Antibody variants against a Streptomyces helix-hairpin-helix protein

An isoleucine on one helix of the target lay where the antibody's two chains met, touched by loops from both VH and VL. The target was a helix-hairpin-helix domain-containing protein from Streptomyces. All structures and binding outcomes here were predicted, not measured.

Target sequence: MPTPTAEELLASVSGLSPNQAQQIADHIDQCRDLLTAGTGMDTVQQHLKDQGVPIIRAILITTRLIGDHPSKLRAAREIVECSPARTPDTAPSRPKHPAP

Starting Fv: VH: EVQLVQSGAEVKKPGSSVKVSCKASGGSSSEYAISWVRQAPGQGLEWMGVIYPELGQTNYAQKFQGRVTITADESTSTAYMELSSLRSEDTAVYYCARSFLLDTNLDYWGQGTLVTVSS VL: NFMLTQPHSVSESPGKTVTISCTRSSGSIGSSYVQWYQQRPGSAPTTVIYENNKRPSGVPDRFSGSIDSSSNSASLTISGLKTEDEADYYCQSADDYGLDIVFGGGTKLTVL

Numbering runs sequentially along each chain. Antibody residues carry VH or VL, while unprefixed residues, like that isoleucine, I56, are the target's. The parent sequence means the best design so far.

The first variant combined VH L102I, where leucine touched V13, L16 and L60, with VL Y33E, where tyrosine lay along G15 to P18 and hydrogen-bonded to the L16 backbone. The predicted verdict was a large loss. No reliable pose emerged, perhaps because glutamate could not replace the ring's broad packing surface.

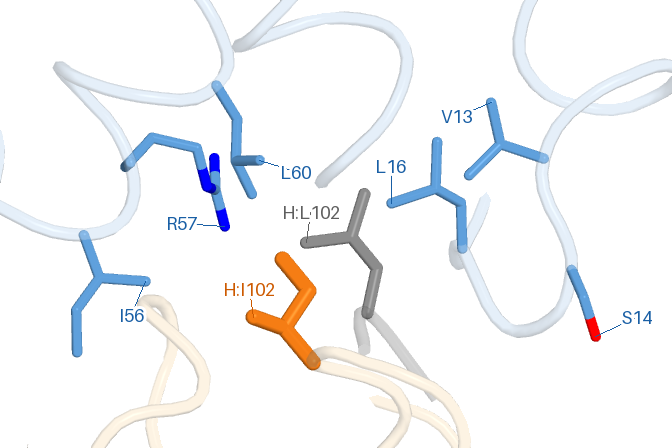
VH L102I overlaid on the parent pose near V13, L16 and L60, with the old side chain gray, the new orange and target residues blue. Throughout, dashed lines are the polar contacts of just the one model drawn; the text counts only contacts that most of the models share.

Next came VH E54I, VH F100H and VL G98E. The glutamate had rested on L73, the phenylalanine grazed S14, and the glycine brushed Q20 and R57. Predicted binding fell sharply. The complex was too uncertain to read, leaving the cause unresolved.

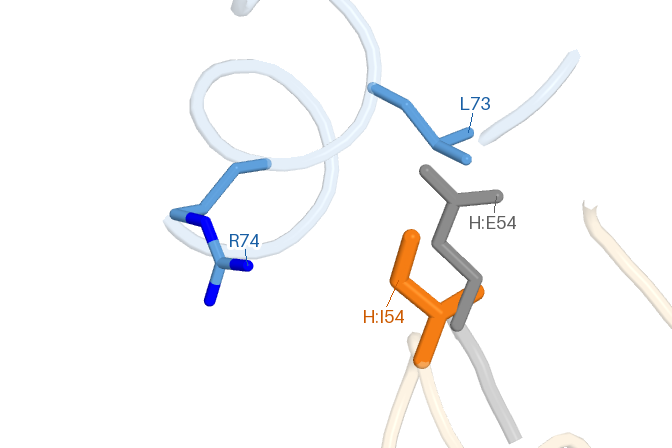
VH E54I beside L73 and R74.

VH E54L changed the same L73 contact, while VL Y33A removed the ring lying along G15 to P18. Together they greatly decreased predicted affinity. No dependable pose remained, plausibly because alanine left that stretch uncovered.

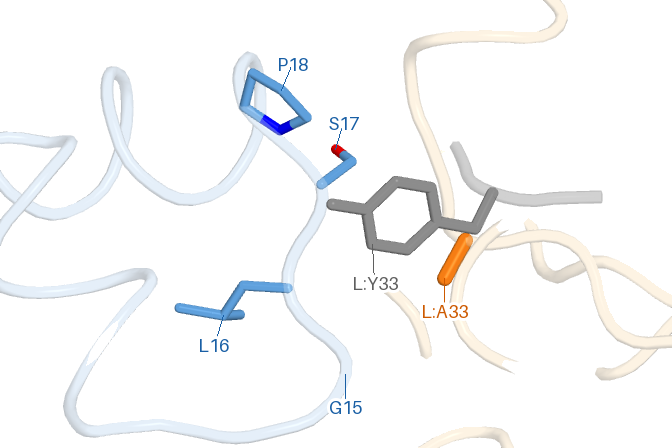
VL Y33A facing G15, L16, S17 and P18.

VH L55Q and VH G56Q replaced a leucine that touched L73 and bonded through its backbone to R77, and a glycine grazing R77 and E81. In summary, the prediction was a major setback. The interface was unresolved, but lost hydrophobic packing or reduced loop flexibility could explain it.

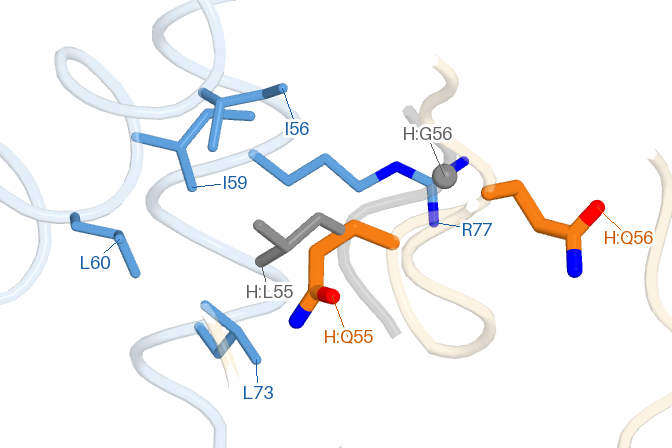
VH L55Q and VH G56Q overlaid on the parent pose near I56, L73 and R77.

VL S32T, VL Y33Q and VL Y97M altered, respectively, a hydrogen bond to Q20, the cover over G15 to P18, and a tyrosine that lay on V53, P54 and R57 and bonded to the G52 backbone. The computed verdict was a heavy loss. No clear pose formed, and removing both rings probably cost too much packing.

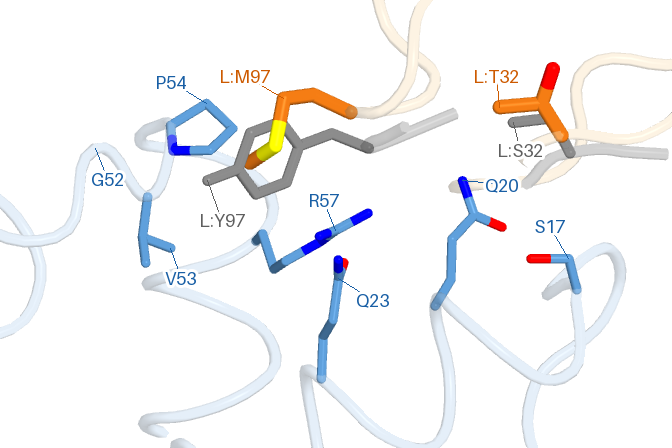
VL Y97M and VL S32T near Q20, G52, P54 and R57.

VH Q57W replaced a glutamine that touched I55, I56 and I59 and hydrogen-bonded to E81, while VL Y33N replaced the ring beside L16. Modelled binding was reduced. The docking was uncertain, though either mutation may have disrupted a hydrogen bond.

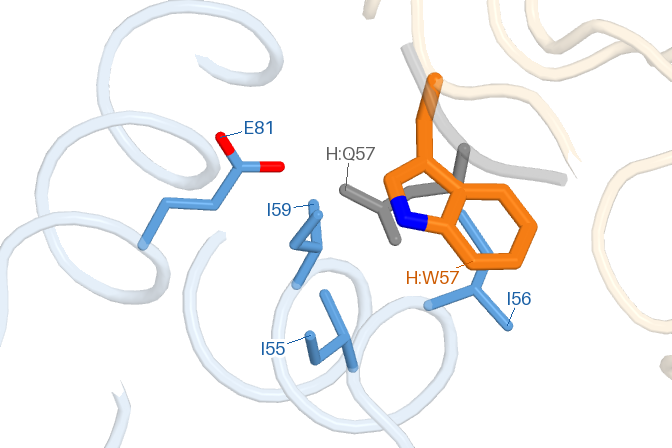
VH Q57W beside I55, I56, I59 and E81.

VH L55E put a charge where leucine met L73, and VL Y97W enlarged the ring on P54 and R57. The pair cut expected affinity steeply. No trustworthy pose resulted. Glutamate likely suited the hydrophobic surface poorly, and tryptophan lacks tyrosine's hydroxyl.

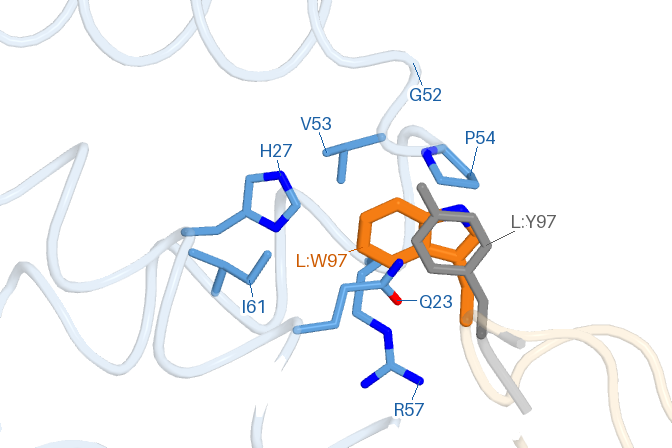
VL Y97W near G52, V53, P54 and R57.

VH Y52P and VL Y33R replaced the tyrosines on I56 and on G15 to P18. The predicted result was a severe setback. Contacts could not be assigned, but lost aromatic packing or a proline-distorted CDR-H2 seemed plausible causes.

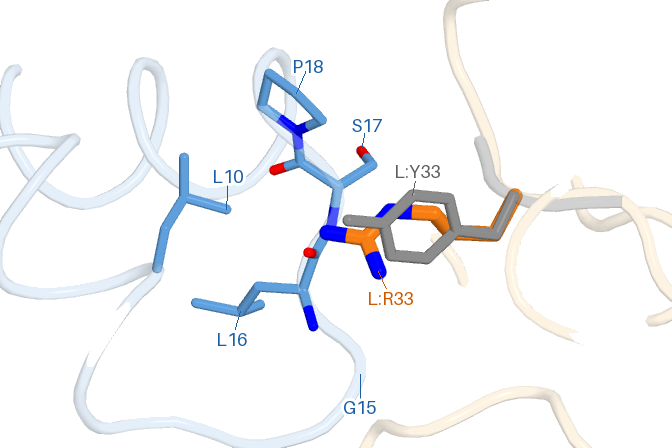
VL Y33R overlaid on the parent pose beside G15 to P18.

VH L102F, VH D103S and VL G30T came together. The leucine had touched V13, L16 and L60, the aspartate G15, and the glycine nothing consistently. The predicted verdict was a large gain, and this became the parent sequence. VH F102 sat against V13, I56 and L60, VH S103 only brushed S14 and G15, and the VL T30 backbone bonded to N19. Elsewhere, VH E31 reached L73, VH L55 reached I56 and the VL D96 backbone bonded to R57, while VH Q57 left I59. The larger ring may have filled the hydrophobic patch better, although no mutation was tested alone.

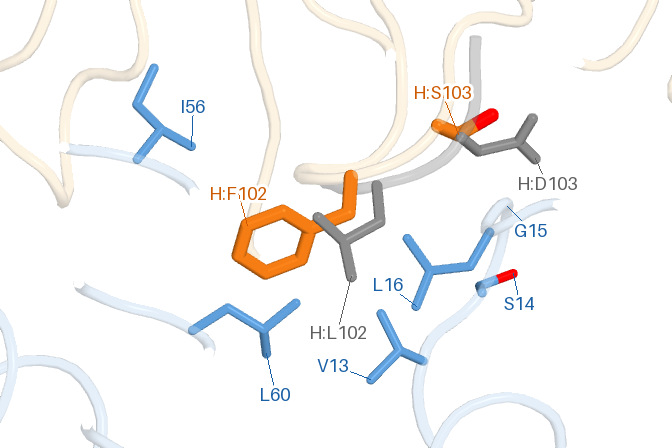
VH L102F and VH D103S near V13, G15, I56 and L60.

On that parent, VH Q57V replaced the glutamine on I55, I56 and E81, and VH F102Y added a hydroxyl to the ring on V13, I56 and L60. Predicted binding dropped sharply. The tyrosine kept those partners, but valine merely grazed I55, I59 and E81, and backbone bonds to R77 and R57 disappeared. A lost E81 bond or a buried hydroxyl may have outweighed additions such as a salt bridge from VH E74 to R74.

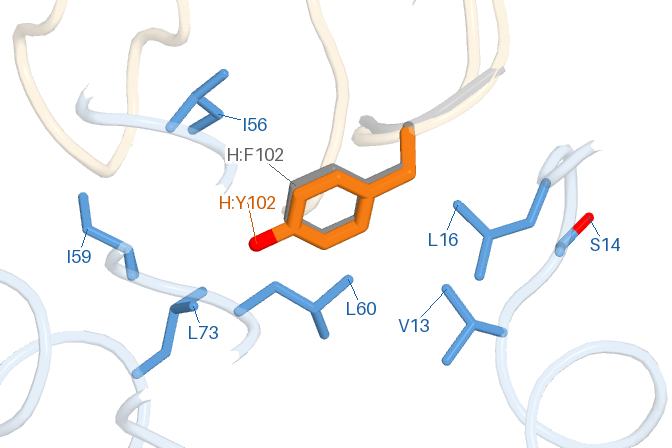
VH F102Y among V13, I56, L60 and L73.

VH L55I reshaped the side chain on I56, I59 and L73, and VL D96G replaced a residue whose backbone bonded to R57. These changes greatly lowered computed affinity. Isoleucine kept the leucine's contacts and added packing on R77, but glycine lost the R57 bond and VH Q57 left I56. A looser CDR-L3 was one possible cause.

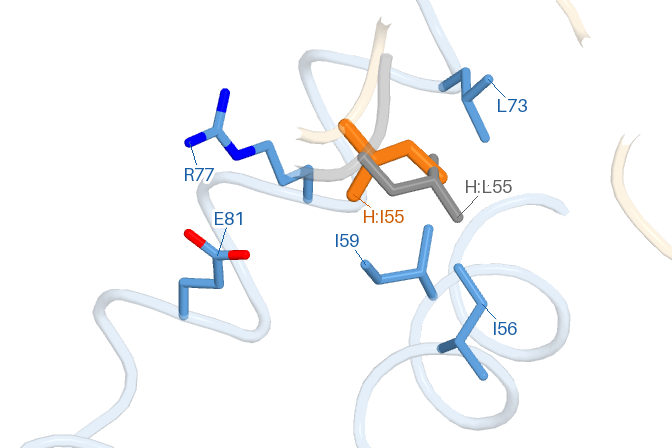
VH L55I near I56, I59, L73 and R77.

VH L55E and VH Q57R charged two positions touching I56, while VL E51L replaced a glutamate grazing G15. Overall, the model indicated a major setback. It gave no reliable pose, consistent with a penalty for burying charges against isoleucines.

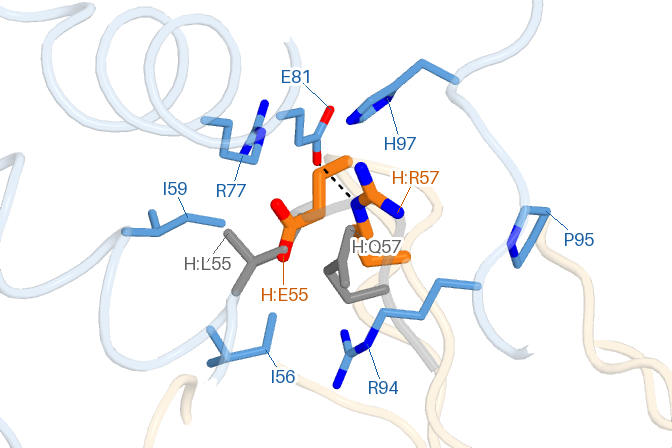
VH L55E and VH Q57R near I56, I59, R77 and E81.

VL S32Y enlarged the serine bonded to Q20, and VL E51S shortened the glutamate near G15. The computed verdict was a large loss. The binding mode was unclear, but tyrosine may have been too bulky beside Q20.

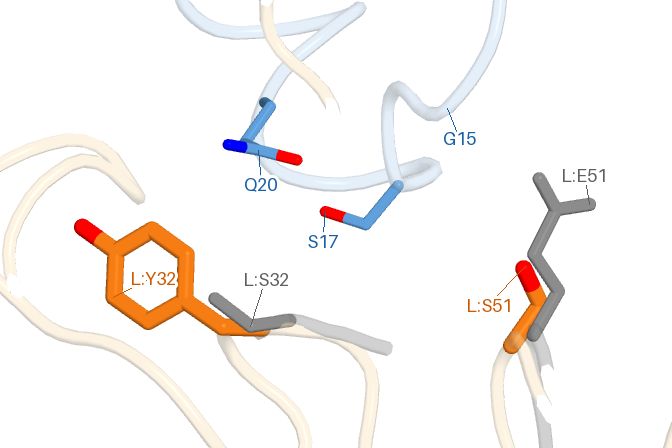
VL S32Y and VL E51S near G15, S17 and Q20.

VH E54M replaced a glutamate whose backbone now bonded to R77, and VH F100P a phenylalanine by then without steady contact. Predicted binding improved, and both mutations entered the parent sequence. Methionine kept the R77 bond and leaned on L73, proline brushed S14, and VH F102 also reached L73. A flexible nonpolar chain probably suited that leucine, or proline may have steadied CDR-H3. The earlier nonpolar replacements of VH E54 had different companion mutations, which could have masked a benefit.

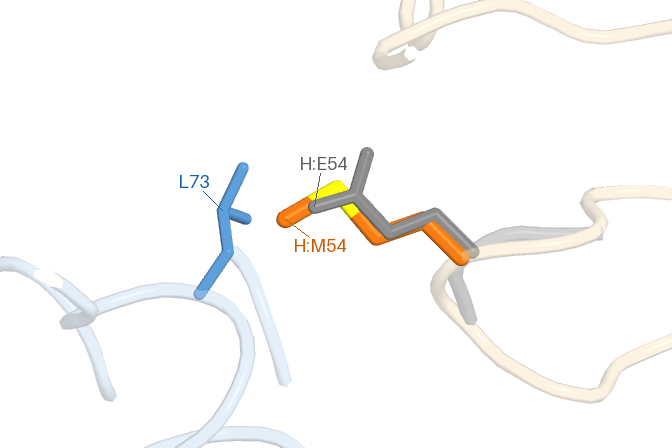
VH E54M beside L73.

VH F102L, VL S32T and VL Y33L changed the ring on V13, I56, L60 and L73, the serine bonded to Q20, and the tyrosine along G15 to P18. The combination decreased predicted affinity. VH L102 kept only V13 and L60, VL T32 touched Q20 without bonding, and VL L33 lost P18 and the L16 hydrogen bond. VL E51 gained a bond to the G15 backbone, while VL D96 lost its bond to R57. The leucines apparently lacked the rings' reach.

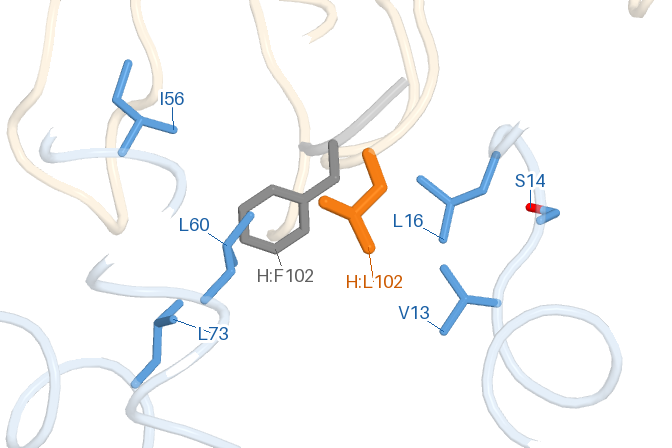
VH F102L among V13, I56, L60 and L73.

VH P100T replaced the proline brushing S14, and VL Y33S the tyrosine covering G15 to P18. In short, a severe setback was predicted. No dependable complex emerged, and serine was probably too small to stand in for the ring.

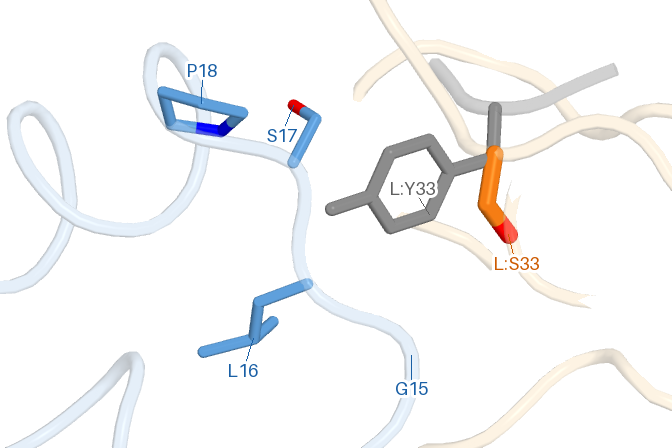
VL Y33S facing G15, L16, S17 and P18.

VH E31L, VL Y97D and VL G98D replaced a glutamate on L73, the tyrosine engaging G52, P54 and R57, and a glycine grazing Q20 and R57. Expected binding was greatly reduced. The pose was indeterminate, suggesting that acids near R57 could not make up for the ring.

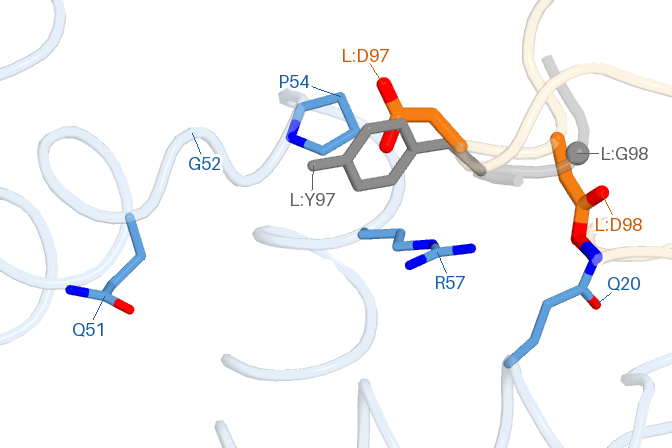
VL Y97D and VL G98D near Q20, G52, P54 and R57.

The best design overall carried VH E54M, VH F100P, VH L102F, VH D103S and VL G30T. It ranked far above the start in predicted binding, with a confidently modelled interface.

Final Fv: VH: EVQLVQSGAEVKKPGSSVKVSCKASGGSSSEYAISWVRQAPGQGLEWMGVIYPMLGQTNYAQKFQGRVTITADESTSTAYMELSSLRSEDTAVYYCARSPLFSTNLDYWGQGTLVTVSS VL: NFMLTQPHSVSESPGKTVTISCTRSSGSITSSYVQWYQQRPGSAPTTVIYENNKRPSGVPDRFSGSIDSSSNSASLTISGLKTEDEADYYCQSADDYGLDIVFGGGTKLTVL

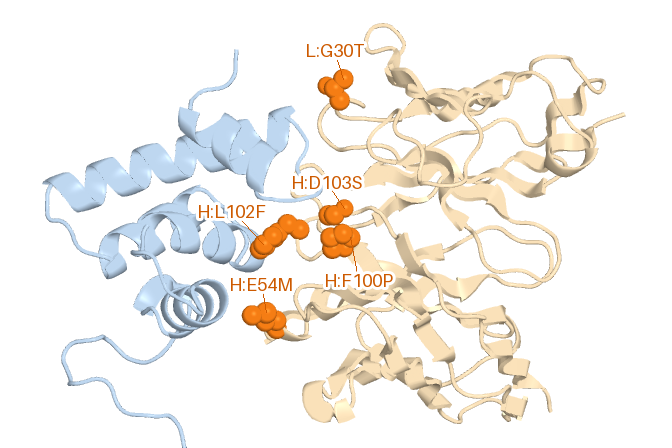
The final complex, with the target pale blue, the antibody pale orange and side chains differing from the start as orange spheres.

For this target, the predictions favored nonpolar cover over V13, I56, I59, L60 and L73, supplied by VH F102, VH M54, VH L55 and VH L101, with VH Y52 and VL L99 also against I56. They favored tyrosines that both packed and bonded to exposed target backbone, VL Y33 at L16 and VL Y97 at G52. Neutral polar side chains served at the edges, VL S32 for Q20 and VH Q57 for E81, alongside antibody backbone bonds to S17, N19, R57 and R77.

Since mutations always came in groups, the cautions are inferences. The predictions argued against replacing either of those VL tyrosines, putting polar or charged groups at VH L55, shrinking or hydroxylating VH F102, enlarging VL S32, and swapping VL D96 for glycine.